Side-chain replacements in a minibinder against a MerR family regulator

The target was a MerR family transcriptional regulator from Bacillota.

Target sequence: MRVKQVAENLGISEHTIRYYDKAGLFPFVARDDNGYRDFSEDDLFWIEFIKCMRQTHMPVSQLKEVAELYDQGSATKSQRQAIFARHKENLLHQKALIEEGLATLENKFKILENE

Starting binder sequence: SDDEKIKEIIEALRPYMSDKMLKRLERRLRRNPKLRKAFIEAAEESDDPTEKAFLLMVLYGEALFFGEFGFDGRRRRRRRRRRQ

Predicted complex (target, then binder):
Amino acid sequence: MRVKQVAENLGISEHTIRYYDKAGLFPFVARDDNGYRDFSEDDLFWIEFIKCMRQTHMPVSQLKEVAELYDQGSATKSQRQAIFARHKENLLHQKALIEEGLATLENKFKILENE
Amino acid sequence: SDDEKIKEIIEALRPYMSDKMLKRLERRLRRNPKLRKAFIEAAEESDDPTEKAFLLMVLYGEALFFGEFGFDGRRRRRRRRRRQ
Repeated sequence: MRVKQVAENLGISEHTIRYYDKAGLFPFVARDDNGYRDFSEDDLFWIEFIKCMRQTHMPVSQLKEVAELYDQGSATKSQRQAIFARHKENLLHQKALIEEGLATLENKFKILENE
Repeated sequence: SDDEKIKEIIEALRPYMSDKMLKRLERRLRRNPKLRKAFIEAAEESDDPTEKAFLLMVLYGEALFFGEFGFDGRRRRRRRRRRQ
């Protein structure tokens, strides 16, 4: 399956798929004799996983490391877990900062209303 | 009940996963008691919706490569390595 077919199946741009490839997110995706990527159905699910993790603001550089660790096999589980644990902590921290900011704004609006 | 817990898992993931992935995951959870137990246990580790969703996404990724989804092994092209 070529990049165009993948884009049509997943509803994402060919540019996004090529960007992920250049970023090293496809170390286990096969190439044909001409060097073009030959995506499997399982590779479509990997690309959807990348899309989900990007929505959590996981950096592409960390996803590259995760892809390489998956490609090395099950023995890299502790390393994968460490990457995900660090990202989880960052997500929870960012959430707390947003919640503090919203509380601050709400207090300022309450003060303005009482004037 | 397990049915209610499966629904909670799917709703926790809905902001992060496509409908296709969610339907596939739901079907697997209903048909695979081992996988279902793992996802329920992961969901129960946190009451925080953000942490819960992230833990479930990580488990989904692990299941994609090494789990009982049937995605294992094909993404690792070890046998083609010897021909390249």

All structures and binding outcomes described here were computed, not measured.

1. The first design applied E51K to the starting binder, which served as the template, meaning the best design so far. In the binder's helix 4, E51 had packed against target K88 and L92 and formed a salt bridge with K88. Predicted affinity decreased. The lysine only grazed target L92 and K95, and binder T50 lost its hydrogen bond to K95. A positive charge was probably ill suited to a surface that already carried lysines.

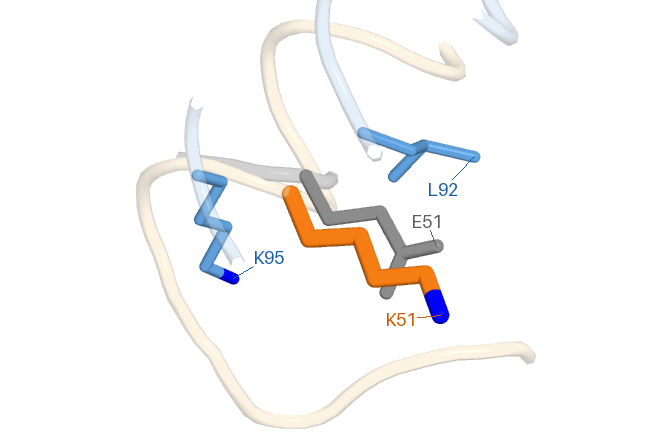
E51K beside target L92 and K95, with the old side chain in gray, the new one in orange and target residues in blue. Each close-up shows one of several predicted models, with close polar atoms joined by dashes; the description keeps to bonds found in a majority of the models.

2. E62F replaced a glutamate farther along helix 4, one that packed against target Y70, hydrogen-bonded to it and formed a salt bridge with target R80. The modelled interaction got weaker. The binder shifted, the phenylalanine settled against target Q81 and F84, and binder D48 and T50 lost their polar links to target K95. The new nonpolar contacts apparently did not make up for the carboxylate's interactions.

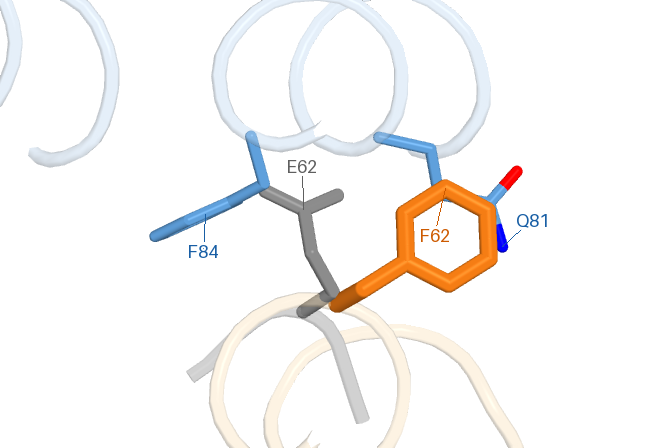
E62F with target Q81 and F84.

3. The next design combined E51K/F54Q/R75Y. Besides E51, the partner of target K88, it altered F54 in helix 4, which lay among target M53, F84, H87, K88 and L91, and the loop residue R75, which brushed target F28, D42 and D43. The combination was computed to be strongly unfavorable, and no reliable pose emerged. E51K had been detrimental alone, and a polar glutamine in a largely hydrophobic site may have added to the cost, but the contributions could not be separated.

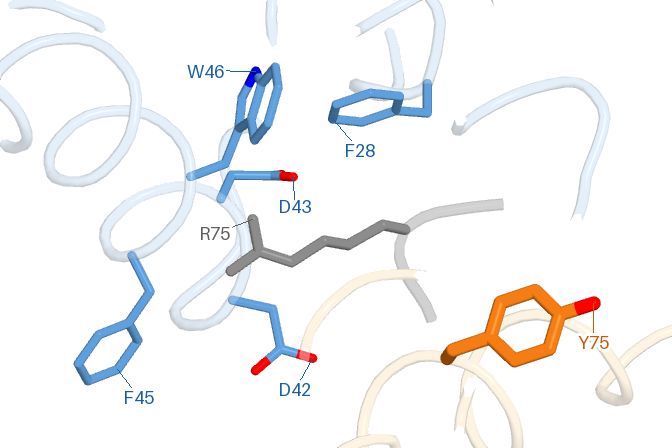
R75Y laid onto the template's pose, with target F28, D42, D43, F45 and W46.

4. E62Q exchanged the carboxylate that engaged target Y70 and R80 for an amide of nearly the same size. Predicted affinity decreased sharply, and the binder could not be placed with confidence. Glutamine can still form hydrogen bonds but cannot make a salt bridge, so the result suggested that the negative charge facing R80 mattered more than the shape of the side chain.

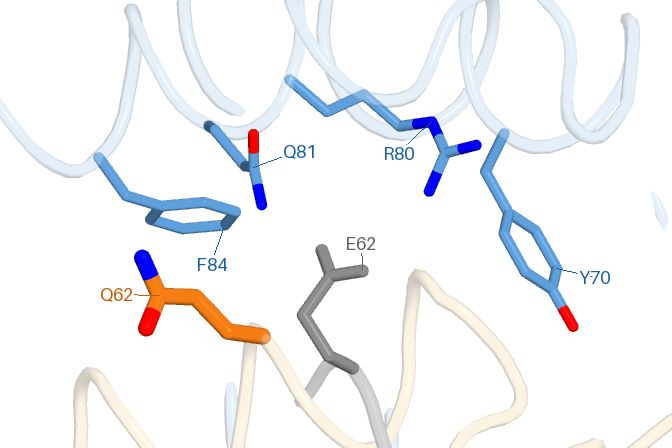
E62Q with target Y70, R80, Q81 and F84.

5. In the loop before helix 4, D48S replaced an aspartate that formed a salt bridge with target K95. The replacement was predicted to destabilize the complex. Serine made only marginal contact with K95, and binder T50 lost both its hydrogen bond to that lysine and its packing against target L92. The aspartate probably helped hold this end of the helix against the target.

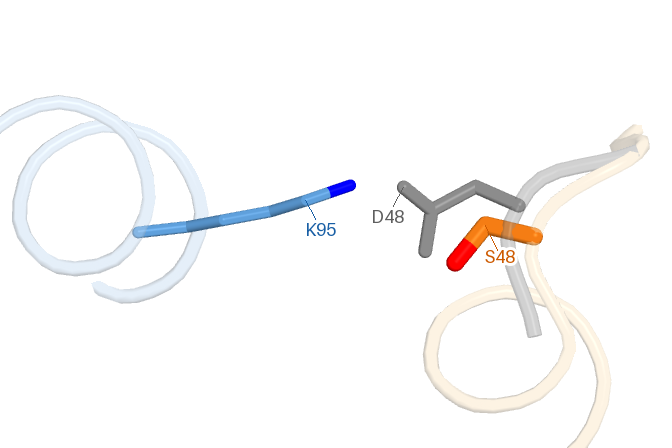
D48S with target K95.

6. R78E reversed a charge in the binder's arginine-rich tail, at a position with no persistent contact with the target. Predicted affinity was essentially unchanged. The glutamate found no steady partner either, which was consistent with a solvent-exposed position that could accept either charge. The starting binder remained the template.

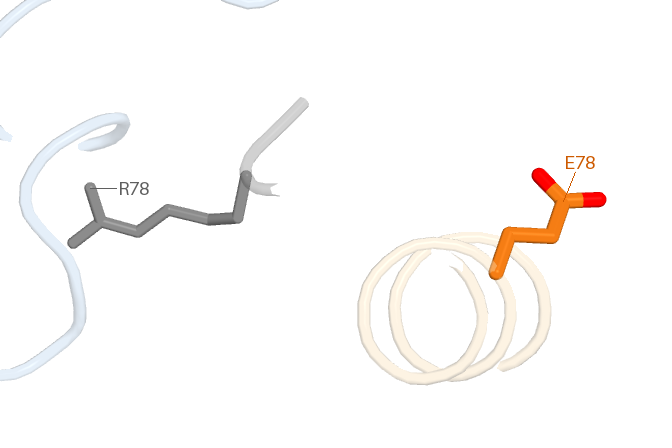
R78E, with no target residue close enough to be drawn.

7. M21V shortened a side chain in binder helix 2 that rested on target F45 and E48. The modelled interaction stayed about as strong as before, and the replacement was not kept. Valine reached the same target residues, so the length of methionine seemed unnecessary for packing here.

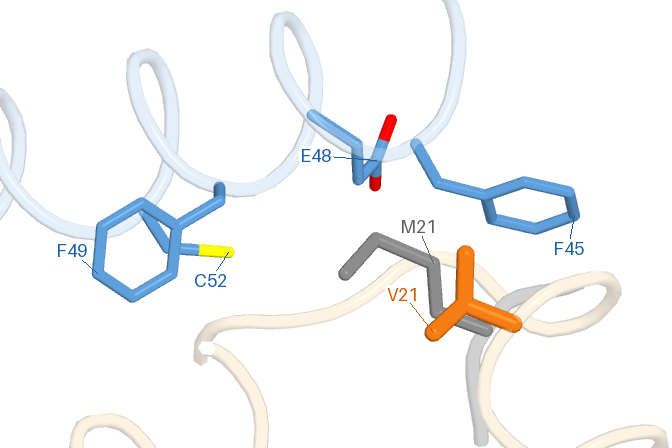
M21V with target F45, E48, F49 and C52.

8. K20I/M21T/R75K altered helix 2 and the tail together. In the template, K20 had only just reached target N9, M21 had packed against target F45 and E48, and R75 had lightly touched target F28, D42 and D43. Predicted affinity increased greatly, and this design became the template. I20 packed against N9, T21 kept the methionine's partners while adding a hydrogen bond to E48, and K75 had no steady contact. Binder M57 also gained packing against target M53. Since the similarly sized valine had been neutral at position 21, the threonine hydroxyl was a plausible contributor, although none of these replacements was tested alone.

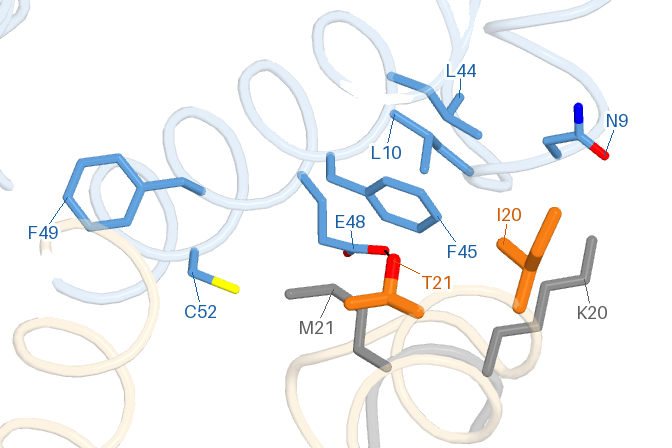
M21T and K20I with target N9, L10, L44, F45, E48, F49 and C52.

9. E51H put a histidine in place of the helix 4 glutamate that packed against target K88 and L92 and paired with the charge of K88. It was computed to be highly unfavorable. Histidine preserved the packing but not the salt bridge, and binder T50 came away from target L91, L92 and K95. Taken with E51K, this suggested that the position needed a negative charge as well as bulk.

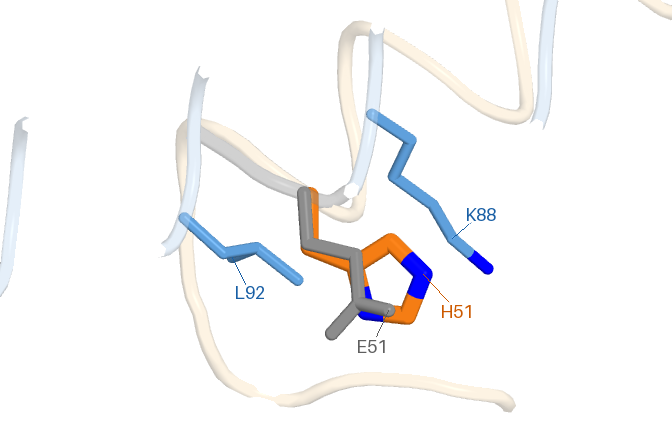
E51H with target K88 and L92.

10. With E62I, a branched hydrocarbon side chain replaced the helix 4 glutamate bonded to target Y70 and R80. The modelled interaction got much weaker, and no dependable pose was obtained. Isoleucine could neither accept a hydrogen bond from the tyrosine nor balance the arginine's charge, which again pointed to the carboxylate as the important feature.

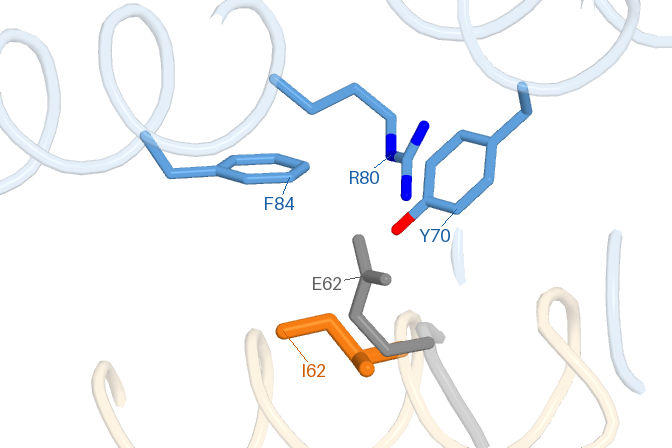
E62I laid onto the template's pose, with target Y70, R80 and F84.

11. R24M replaced an arginine in helix 2 that, in the current template, formed a salt bridge with target D42 and packed against target F45. Predicted affinity decreased. Methionine lay against target E41 instead, and although binder R28 took up a salt bridge with D42, binder Y60 lost its hydrogen bond to the F45 backbone. This acidic stretch of the target probably suited a positive side chain better than a neutral one.

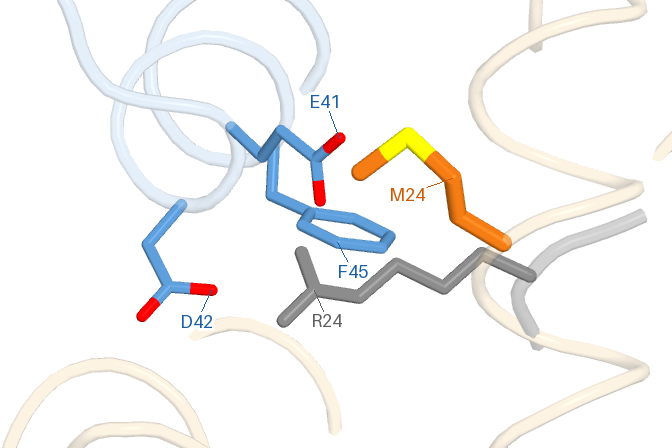
R24M with target E41, D42 and F45.

12. Near the start of helix 4, T50K replaced a threonine that packed against target L91, L92 and K95 and hydrogen-bonded to K95. The change was computed to be unfavorable. The lysine made no lasting contact, and neighboring binder E51 lost its packing against L92. A long, positive side chain was probably repelled by K95 and could not sit against the leucines as the compact threonine had.

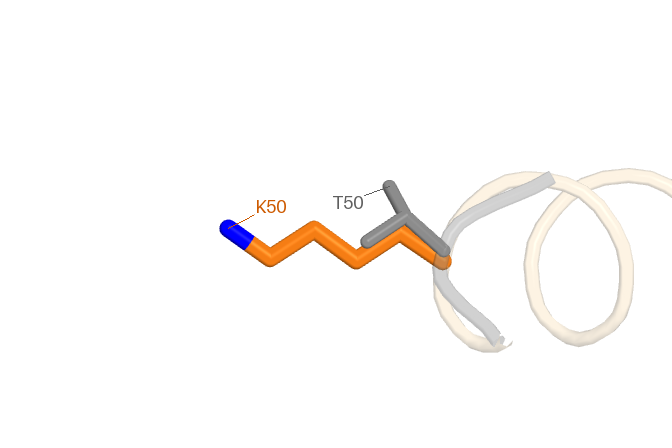
T50K, with no target residue close enough to be drawn.

13. L55D introduced an acid into helix 4, where the leucine had made only slight contact with target K88. This was predicted to destabilize the complex. The aspartate did form a salt bridge with K88, but binder T50 lost its contacts with target L91, L92 and K95. Aspartate is a poor helix former and would have sat close to the like charge of binder E51, and either effect might have outweighed the new ion pair.

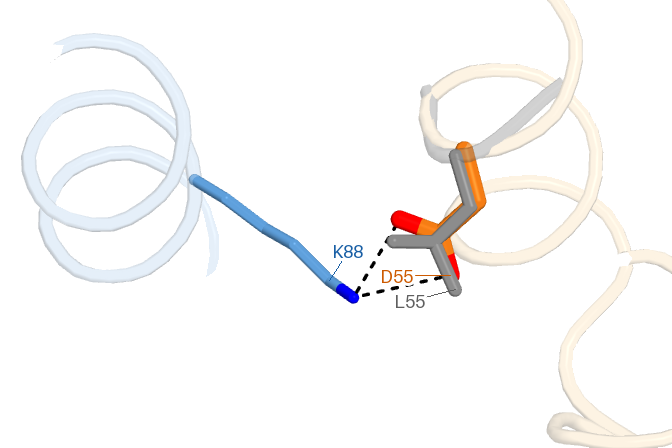
L55D with target K88.

14. E62P placed a proline within helix 4, at the glutamate that linked the binder to target Y70 and R80. Predicted affinity decreased steeply. The proline packed against target F49 and Y70 in a shifted pose, without the hydrogen bond or salt bridge, and binder T50 lost its hold on target L91, L92 and K95. Loss of the charge, common to every replacement at this position, was the simplest explanation, and proline may also have distorted the helix.

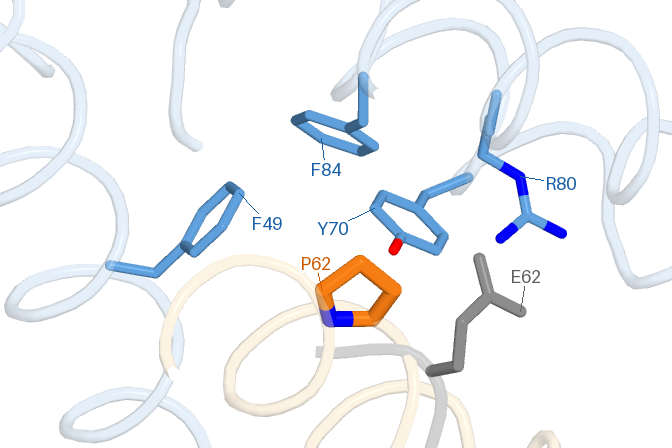
E62P with target F49, Y70, R80 and F84.

15. F54I/F65L/R74M replaced two aromatic residues of helix 4 and an arginine of the tail. F54 had contacted target M53, T56, F84, H87, K88 and L91, and F65 had contacted target F28, W46 and Y70. R74 had packed against target F28, hydrogen-bonded to the D42 backbone and formed a salt bridge with D43. The modelled interaction got far weaker. In an altered pose, I54 reached only L91 and L92, L65 kept W46 and Y70, and M74 had no stable partner. The smaller side chains may have underfilled the sites occupied by the rings, but no single replacement could be held responsible.

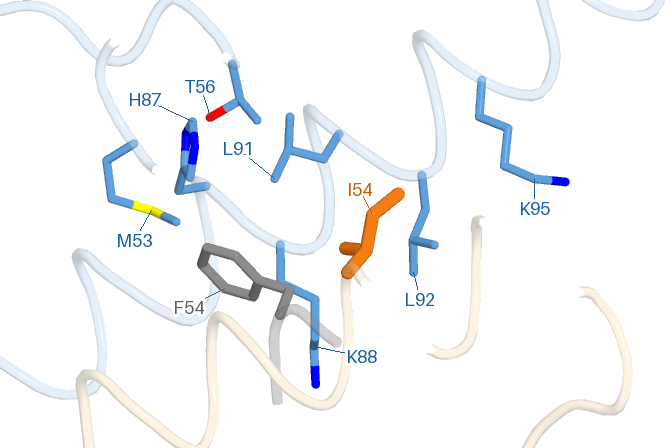
F54I with target M53, T56, H87, K88, L91, L92 and K95.

16. At the end of helix 4, F66T replaced a phenylalanine that lay against target Y70, G73, S74 and R80. The replacement was computed to be favorable and was carried into the template. Threonine touched only Y70, and the binder repositioned, bringing its Y16, M17 and R24 against target C52, F45 and E41, respectively, while giving up some other contacts in that region. Removing the bulky ring may have allowed better overall seating, although the contacts alone did not explain the gain.

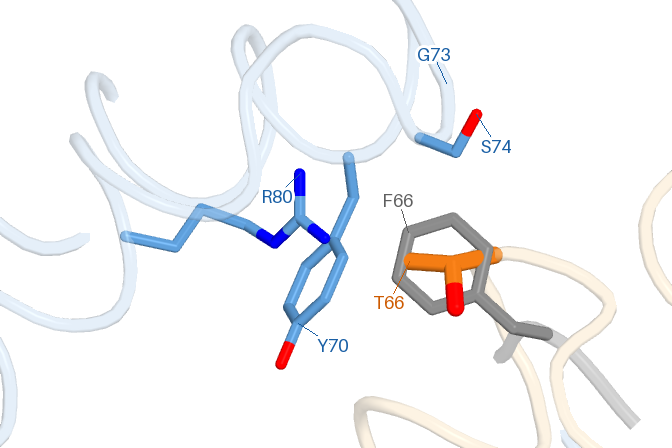
F66T with target Y70, G73, S74 and R80.

17. G61L added a side chain in helix 4, where glycine had scarcely reached target F45 and Y70. Predicted affinity increased, and the design became the new template. Leucine packed among target F45, W46, F49 and Y70, while binder F65 ceded its contacts with F45 and W46 and binder T66 left Y70. The leucine probably filled a vacant space lined with aromatic rings, and its greater preference for helices may also have helped.

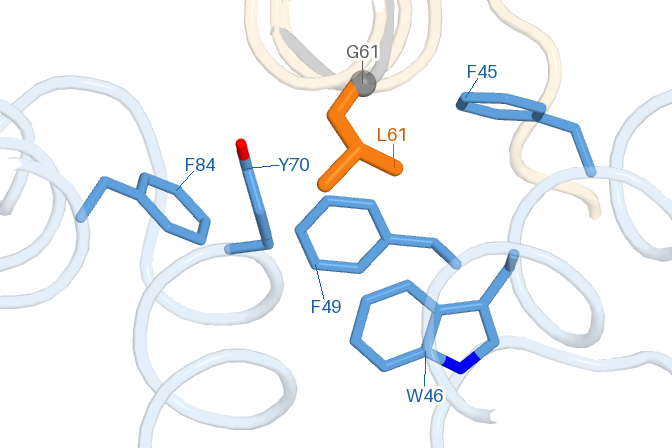
G61L with target F45, W46, F49, Y70 and F84.

18. E51W/E62I/R76W exchanged charged residues for hydrophobic ones. In helix 4, E51 had paired with target K88, and E62 with target Y70 and R80. In the tail, R76 had packed against target F28, hydrogen-bonded to the P27 backbone and formed a salt bridge with D71. The combination was predicted to destabilize the complex severely. The pose changed, with W51 against target L91, L92 and K95, I62 against F84 and W76 against D42, while binder F54 lost contact with target F84 and H87. Given the earlier single replacements, losing both glutamates could have accounted for the result, leaving the effect of R76W unknown.

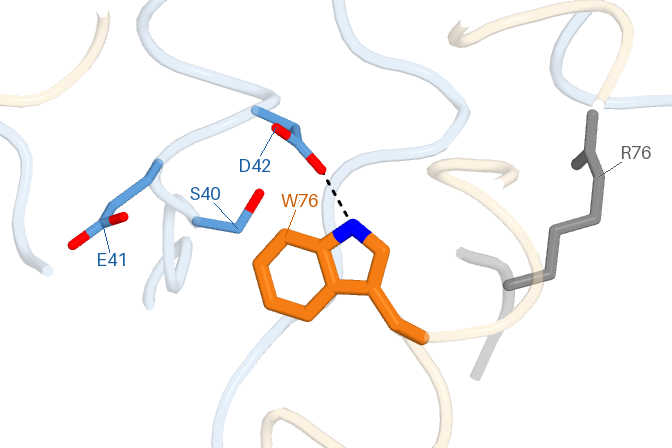
R76W with target S40, E41 and D42.

19. R74E reversed the charge of a tail residue that, in this template, packed against target F28, hydrogen-bonded to the Y70 backbone and formed a salt bridge with D71. Predicted affinity hardly moved, and the template was retained. The glutamate made no steady contact, and binder T50 lost its hydrogen bond to target K95. The partners of R74 had varied between templates, suggesting a mobile tail whose contacts at this position contributed little.

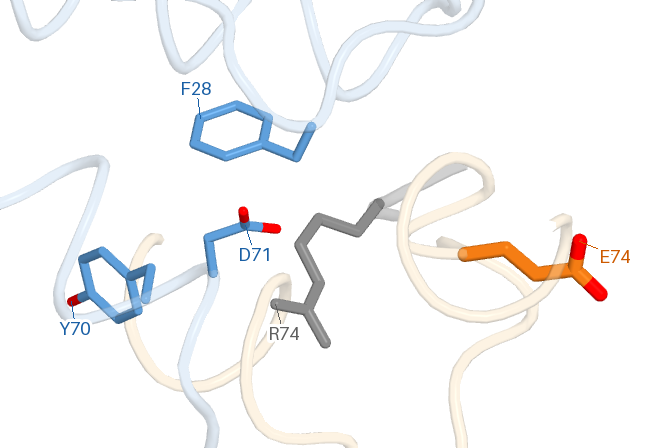
R74E with target F28, Y70 and D71.

The best design overall was design 17, which carried K20I/M21T/G61L/F66T/R75K. Its interface was modelled with confidence, and its predicted affinity was far higher than that of the starting binder.

Final binder sequence: SDDEKIKEIIEALRPYMSDITLKRLERRLRRNPKLRKAFIEAAEESDDPTEKAFLLMVLYLEALFTGEFGFDGRKRRRRRRRRQ

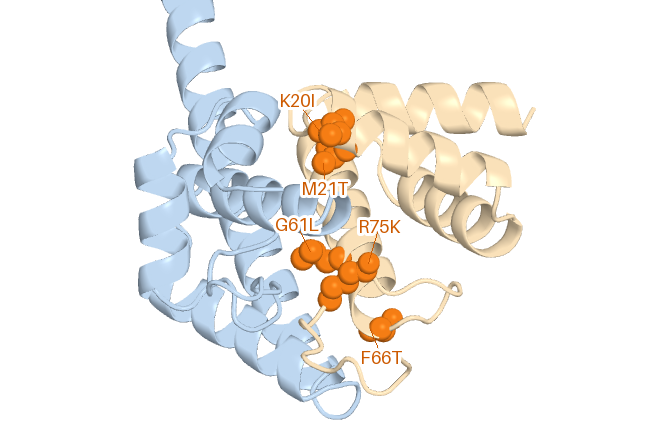
The final complex, with the target in pale blue, the binder in pale orange and side chains that differ from the start as orange spheres.

For this target, the predictions favored a binder helix with a hydrophobic face flanked by acidic residues. Leucine at binder position 61 suited the aromatic site formed by target F45, W46, F49 and Y70, with binder M57, V58, Y60 and L64 packing nearby. Binder F54 occupied the site around target M53, F84, H87 and L91, and F65 lay against target F28 and Y70, although the need for these rings was only tested in combinations. The clearest preferences were for glutamate at binder position 62, facing target Y70 and R80, and at position 51, facing target K88. Target K95 was best met by binder D48 and the compact, polar T50.

In helix 2, the predictions favored arginine at position 24, opposite target E41 and D42. They also favored I20 and T21, near target L44 and E48, though only as a set with K75. Threonine was preferred to phenylalanine at position 66, while tail positions 74 and 78 tolerated charge reversal. The changes to avoid, by these predictions, were removing the negative charge at binder positions 48, 51 or 62, placing lysine at 50 or 51 opposite the target's own lysines, and introducing aspartate at 55, where a new salt bridge came with weaker modelled binding.